User: The target is bacterial large ribosomal subunit protein bL17: MRHKVGQRKLHRSTSHRLAMLNNMVTSLLEHQAIRTTLPKAKEARKIAERIITLGKRGGLANVRLAARTVKDRDVLQKVFGEYKDRYASRPGGYTRIVRLGFRRGDAAEMALLELVDRPEKAAPVDTEAAAPAEETKAE

The starting nanobody, numbered sequentially along its chain, is: QVQLQESGGGLVQAGGSLRLSCAASGSITDDDSMTWYRQAPGKQREWVATMISEDFLIYASSVEGRFTLSRDNAKNTVYLQMNSLKPEDTAVYYCNLLKDDVHYWGQGTQVTVSS

Co-folded model of the target and the binder:
Amino acid sequence: MRHKVGQRKLHRSTSHRLAMLNNMVTSLLEHQAIRTTLPKAKEARKIAERIITLGKRGGLANVRLAARTVKDRDVLQKVFGEYKDRYASRPGGYTRIVRLGFRRGDAAEMALLELVDRPEKAAPVDTEAAAPAEETKAE
Amino acid sequence: QVQLQESGGGLVQAGGSLRLSCAASGSITDDDSMTWYRQAPGKQREWVATMISEDFLIYASSVEGRFTLSRDNAKNTVYLQMNSLKPEDTAVYYCNLLKDDVHYWGQGTQVTVSS
């Protein structure tokens, strides 16, 4: 089977990256805050805000579109119920990134990606798939 | 051009039950979304429950396990069965229909729960 070229390799890398981003977005929407690297936070933010926009529009067609990203039914319910209501009057900007400084080892810049107006400071989820836990940047 | 009419409100003792109806003047399909809101005096309107479809029902945490959504498509009506009512459930209840990206509102029905 020698028809496999670099595009199949790149396609698999793209699918793996999308799956990672979808899982990260699902975790953000479930827990309302996650810790990850800054580049990943910026990418996940774009997807998360699109999903929240679908939730604000409502309807079964938009649920099906969001389900391409968010596979967890309980999380979809949050998007189309709680978050739809929470962000009804906000025209955009449903997330915030807070830089947390650099982690040990590879010196990756870490960030907190969180939903705006979350009702309580729920502890951010330390997602091993998204990023190792880092100490909060010293004030 | 859909008109909504809520009914079924009233005075009930704590622990009692009521069933609210939201009747639409037009056809409600399985793809339409129906949402119940409530507003107590001096408070902001609060989301209560949403029916995206008969298989996708969403409840606010304050009412989950006590309130149940259902639909009668032949009557173009969505119901909110409210059990184990508490004084804090006292409010005007509004239904909202999302159809073709348009929101339609009813006039509201009063629910009063006495202790």

All structures and outcomes here are computed predictions, not measurements.

In the first trial, will the target be bound less tightly after the binder mutations p.Ile58Ser and p.Leu98Gln?

Reply: No, more tightly, the predictions say. In CDR2, Ile58 rests against target Gln77, Phe80 and Gly81, whereas serine keeps only Gln77 and hydrogen-bonds to its backbone. In CDR3, Leu98 hardly reaches the target, but glutamine bonds to target Lys84 and the Lys56 backbone. These polar links may outweigh the lost packing, though neither mutation can be credited alone. Both carry forward.

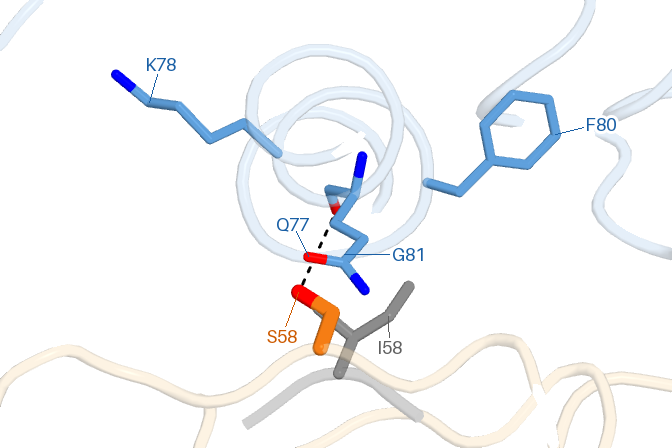
Here p.Ile58Ser appears with the old side chain gray, the new one orange, and target residues, including Gln77 and Phe80, blue. In every panel, a dashed line is a polar contact in that particular model; the text counts only contacts that most of the models share.

User: Is adding p.Ser33Thr and p.Asp101Gly harmful or helpful?

Reply: Helpful, by prediction. In CDR1, Thr33 retains serine's hydrogen bond to the target's Gly59 backbone and adds packing against target Lys84, plausibly through its extra methyl group. CDR3 position 101 makes no lasting contact either way. The pair joins the best design so far.

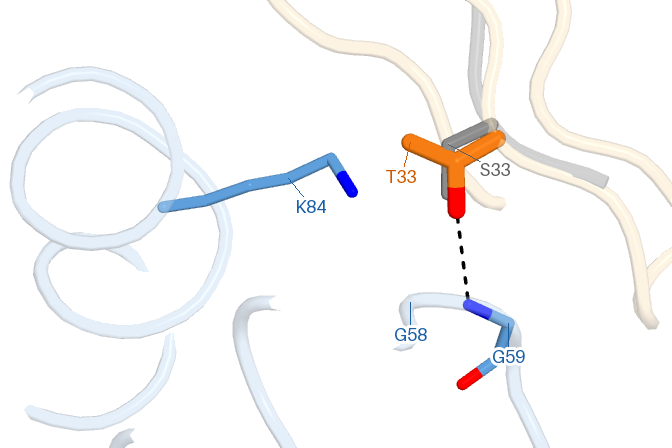
The mutation p.Ser33Thr is shown beside target Gly58, Gly59 and Lys84.

User: Sort p.Asp31Gly with p.Ile52Leu into one of three bins: stronger binder, weaker binder, or no change.

Reply: A much weaker predicted binder. Ile52 in CDR2 nestles against target Gly59, Leu60, Val63 and Phe80, and leucine loses Val63. The already faint contacts of binder position 31 dwindle, and Thr33 stops packing against target Lys84. This trial cannot divide the blame, and both mutations are dropped.

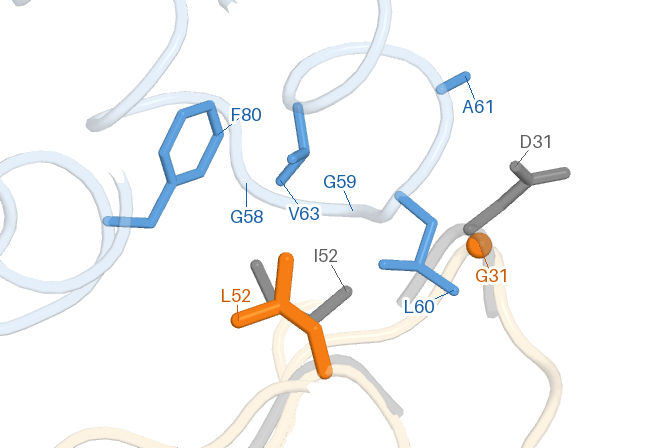
The mutations p.Ile52Leu and p.Asp31Gly are shown with target Gly59, Leu60, Ala61, Val63 and Phe80.

User: Will the target be held less tightly after p.Ser58Ile and p.Gln98Leu?

Reply: Yes, less tightly, as modelled. Restoring Ile58 recovers contact with target Phe80 and Gly81, but Leu98 merely leans on target Arg57, giving up glutamine's hydrogen bonds to Lys84 and the target backbone. Again, extra nonpolar contact seems a poor exchange for those bonds. Ser58 and Gln98 stay.

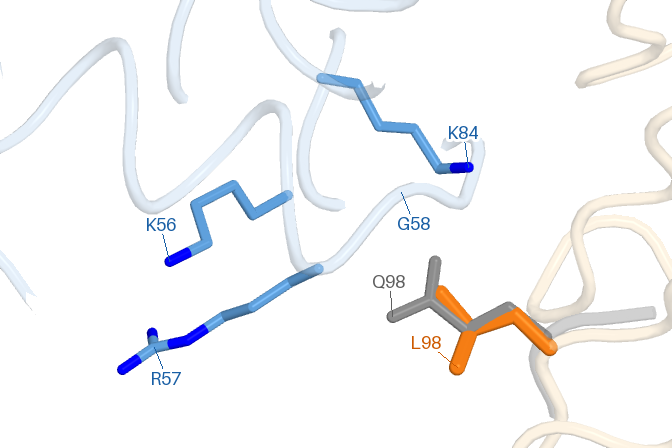
The mutation p.Gln98Leu is shown near target Lys56, Arg57 and Lys84.

User: Do p.Asp32Tyr and p.Thr33Asp together harm or help?

Reply: They harm predicted binding. Asp32 only grazes target Gly59, and tyrosine finds no steady partner. Asp33 keeps the bond to that glycine and forms a salt bridge with target Lys84. However, binder Asp30 loses its hold on target Leu60, and Ile52 loses target Val63, so the new charge pair may come at its neighbors' expense. Neither is kept.

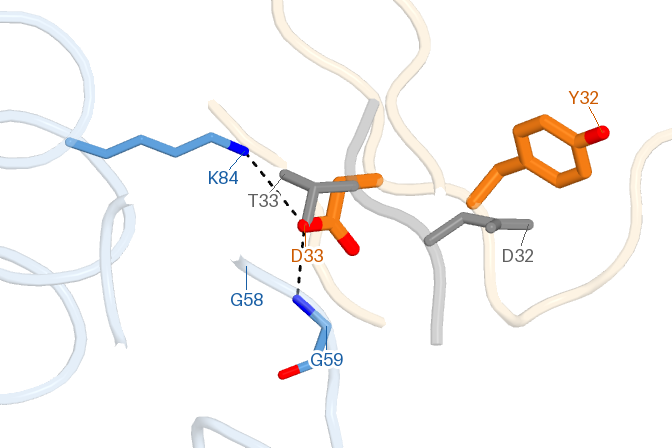
The mutations p.Thr33Asp and p.Asp32Tyr appear with target Gly58, Gly59 and Lys84.

User: Where does p.Ile52Leu alone belong: stronger, weaker, or unchanged?

Reply: Weaker, in the predictions, so Ile52 stays. Leucine still meets target Gly59, Leu60 and Phe80 but again misses Val63. The two side chains are the same size and branch differently, which suggests that shape matters on this nonpolar patch. The drop is smaller than with p.Asp31Gly included, implying that glycine adds to the damage in that pair.

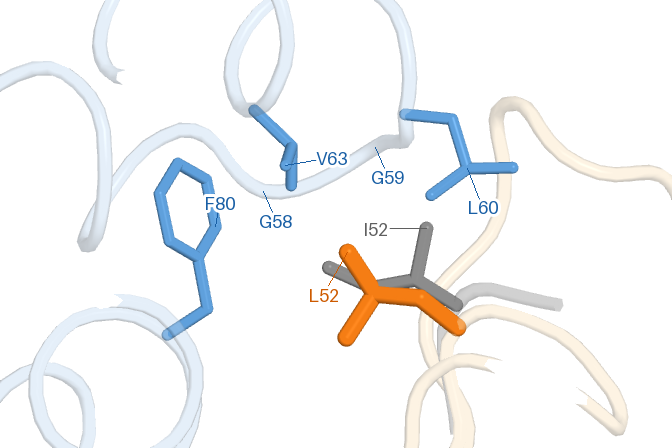
The mutation p.Ile52Leu is shown among target Gly59, Leu60, Val63 and Phe80.

User: Will binding be looser after p.Ser53Gly?

Reply: No, it is predicted to be tighter. Neither residue at this CDR2 position steadily touches the target, but binder Asp31 gains a hydrogen bond to the backbone of target Ala61. Glycine's flexibility may let the loops settle differently, although no direct contact at position 53 explains the gain. Gly53 enters the best design so far.

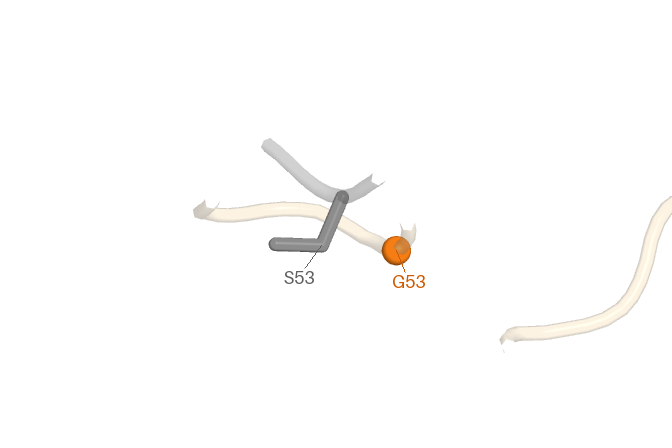
The mutation p.Ser53Gly is shown with no target residue near enough to draw.

User: Is p.Asp31Trp with p.Leu57Thr harmful or helpful?

Reply: Very harmful, according to the predictions. Binder position 57 bonds to target Gln77 through its backbone, which threonine preserves. Trp31 loses aspartate's bond to target Ala61 and finds no replacement. Hydrogen bonds from binder Asp30 to target Leu60 and from Gln98 to target Lys56 also vanish. The bulky ring may unsettle CDR1, but its effect is not isolated. Both are discarded.

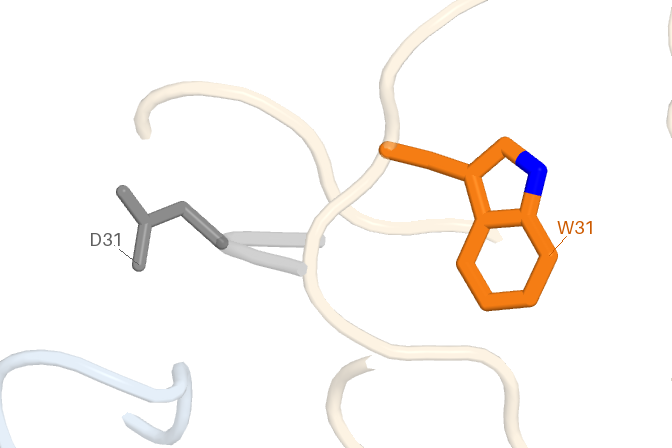
The mutation p.Asp31Trp is shown with the old binder laid onto the new pose and no target residue close enough to draw.

User: Which bin takes p.Ser58Tyr: stronger, weaker, or no change?

Reply: Weaker, by a large computed margin. Tyrosine reaches target Phe80 but sacrifices serine's bond to the Gln77 backbone. Binder Phe56 and Tyr59 pick up contacts, while Asp31 and Asp55 lose their bonds to target Ala61 and Arg73, respectively. Such scattered changes suggest that the interface shifts to accommodate the ring. Ser58 remains.

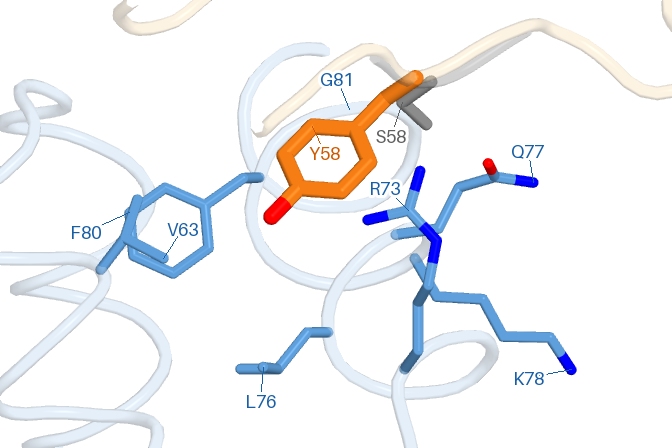
The mutation p.Ser58Tyr appears with target residues including Arg73, Gln77 and Phe80.

User: Will the target be bound less tightly after p.Asp31Thr and p.Ile52Lys?

Reply: Yes, far less tightly is the prediction. The variant cannot be placed reliably on the target, so its contacts are unknown. Lysine would bring a charge to where Ile52 meets the target's nonpolar Leu60, Val63 and Phe80, and threonine might lose Asp31's bond to target Ala61. Both explanations are inferences, and neither mutation is retained.

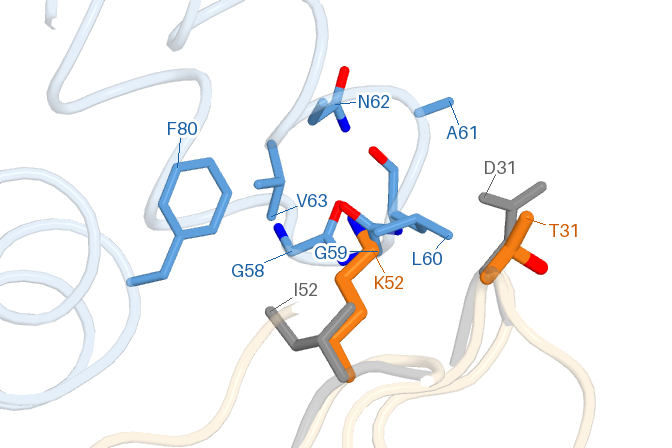
The variant with p.Ile52Lys and p.Asp31Thr is laid onto the earlier design's pose, beside target Leu60, Ala61, Val63 and Phe80.

User: Are p.Phe56Leu and p.Leu57Ile a help or a harm?

Reply: A considerable harm to modelled binding. Phe56 in CDR2 spans target Val63, Leu76, Gln77 and Phe80, and the smaller leucine no longer reaches Leu76. Next door, Ile57 only brushes target Gln77, losing the backbone hydrogen bond that Leu57 makes. Either loss could matter, and the best design so far stands.

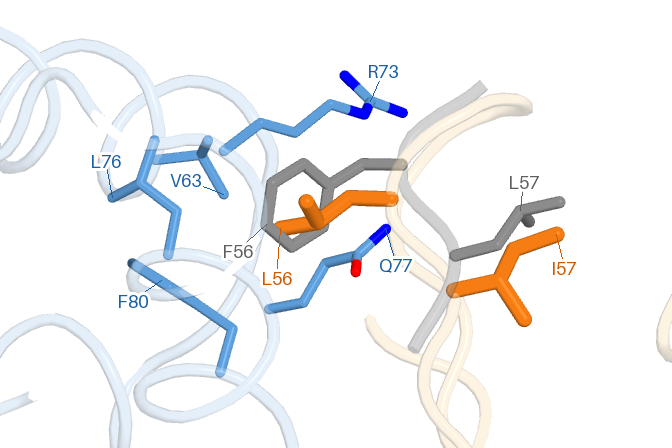
The mutations p.Phe56Leu and p.Leu57Ile are shown against target Val63, Leu76, Gln77 and Phe80.

User: Sort p.Asp31Ser with p.Ser58Thr: stronger binder, weaker binder, or no change.

Reply: Essentially no predicted change. Thr58, which also has a hydroxyl, reproduces serine's packing and hydrogen bond with target Gln77. Ser31 loses the bond to target Ala61 and only skims Gly59 and Leu60, so that bond appears dispensable, at least in this pairing. With no clear gain, neither carries forward.

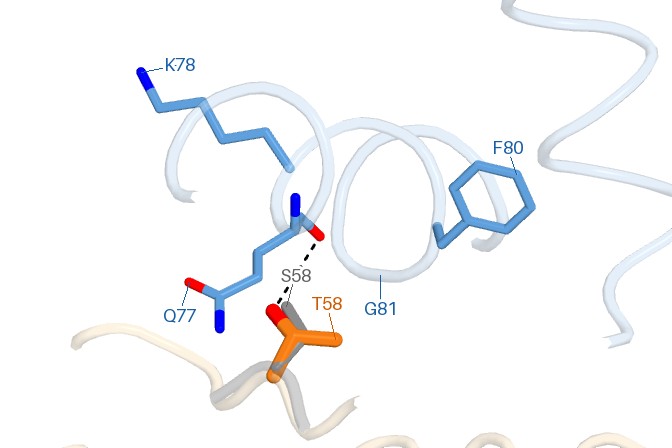
The mutation p.Ser58Thr is shown beside target Gln77, Phe80 and Gly81.

User: Will the grip on the target loosen after p.Asp30Ile?

Reply: Yes, it is expected to. In CDR1, Asp30 both lies against target Leu60 and bonds to it, backbone to backbone. Isoleucine keeps only the packing, while binder Asp31 loses its bond to target Ala61 and Thr33 its contact with target Lys84. Since isoleucine has the same backbone groups, a change in the loop's position is a likely cause. Asp30 stays.

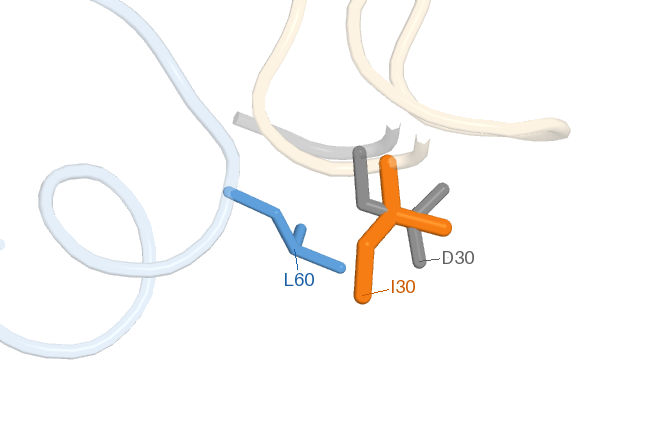
The mutation p.Asp30Ile appears next to target Leu60.

User: Is p.Thr50Tyr harmful or helpful?

Reply: Strongly harmful, as computed. Thr50 in CDR2 scarcely meets target Phe80 and Gly81. Tyrosine presses on both and bonds to the target's Gln77 backbone, and binder Tyr37 gains a bond to target Asp85. Yet Ser58 loses its own bond to that Gln77 backbone. Crowding is possible, but the contacts alone do not explain so large a drop. Thr50 is retained.

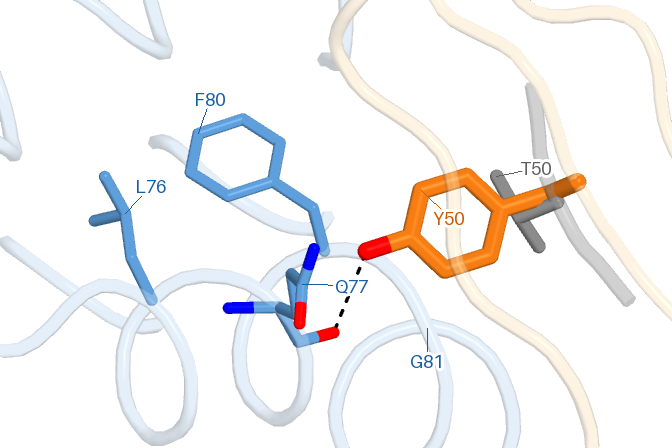
The mutation p.Thr50Tyr is shown with target Leu76, Gln77, Phe80 and Gly81.

User: Does p.Phe56Glu count as stronger, weaker, or no change?

Reply: Far weaker, the predictions indicate. Glutamate keeps contact with target Val63 but loses Leu76, Gln77 and Phe80, and binder Asp31 lets go of target Ala61. A carboxylate probably suits this largely nonpolar surface poorly, being costly to remove from water and unable to cover it as a ring does. Phe56 remains.

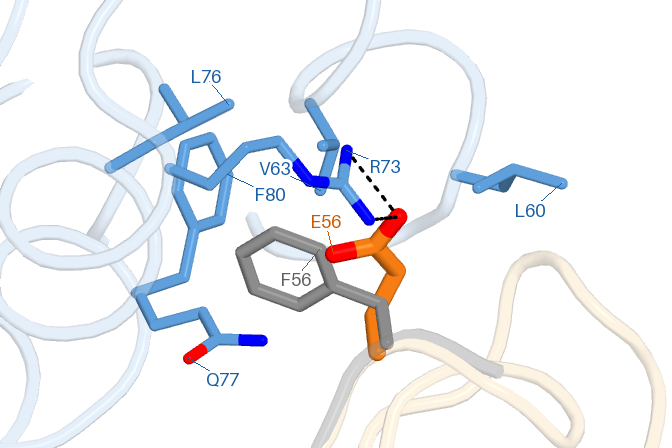
The mutation p.Phe56Glu appears among target Val63, Leu76, Gln77 and Phe80.

User: Will the target be bound less tightly after p.Ser58Thr and p.Gly101Asp?

Reply: No, about equally tightly in the predictions. Thr58 again preserves serine's contacts with target Gln77, and Asp101 only glances off target Arg57, where glycine has no steady contact. Binder Thr33 loses its packing against target Lys84 without evident cost, which cautions against blaming that loss in other trials. Neither mutation is adopted.

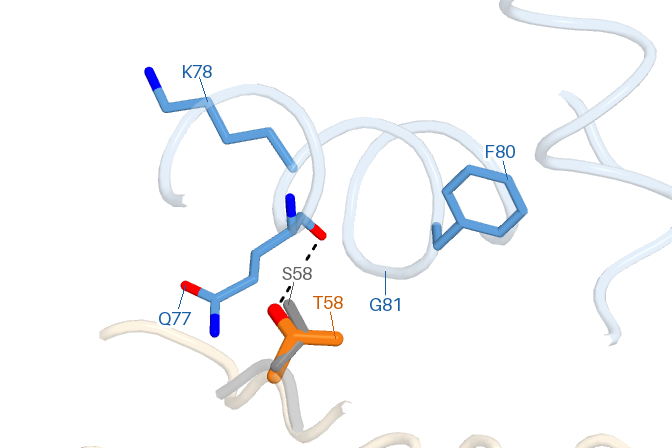
The mutation p.Ser58Thr is drawn with target Gln77, Lys78, Phe80 and Gly81.

User: Which design is best overall?

Reply: The one carrying p.Ser33Thr, p.Ser53Gly, p.Ile58Ser, p.Leu98Gln and p.Asp101Gly. It is predicted to bind far better than the starting nanobody, with a confidently modelled interface.

Its sequence is: QVQLQESGGGLVQAGGSLRLSCAASGSITDDDTMTWYRQAPGKQREWVATMIGEDFLSYASSVEGRFTLSRDNAKNTVYLQMNSLKPEDTAVYYCNLQKDGVHYWGQGTQVTVSS

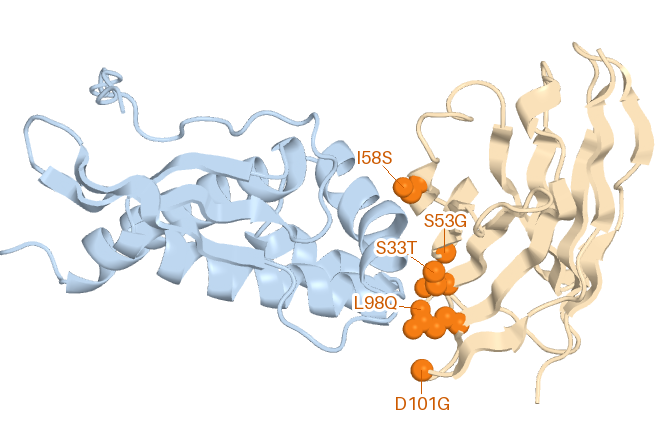
The whole final complex is shown with the target pale blue, the binder pale orange, and side chains that differ from the start as orange spheres.

User: What does this target want from a binder?

Reply: The predictions favor a nonpolar center surrounded by hydrogen bonds. Binder Ile52 and Phe56 cover target Leu60, Val63, Leu76 and Phe80, with isoleucine's branching and an aromatic ring preferred over the alternatives tried. Framework Trp47 lies against target Gly81, Glu82 and Asp85, though no trial tests it.

Around that center, the favored designs have a small hydroxyl side chain, serine or threonine, at binder position 58 for the target's Gln77 backbone, and glutamine at 98 for target Lys56 and Lys84. In CDR1, Asp30, Asp31 and Thr33 bond to the target backbone from Gly59 to Ala61, although serine seems tolerable at 31. Glycine at binder position 53 appears to help indirectly, while 101 seems to matter little.

The predictions disfavor tyrosine at binder positions 50 and 58, isoleucine at 30, leucine at 52 and glutamate at 56. Lysine at 52, leucine at 56, and glycine or tryptophan at 31 also look risky, though they appear only in paired mutations. Added contacts, even a salt bridge, are no assurance of better predicted binding when existing ones are lost.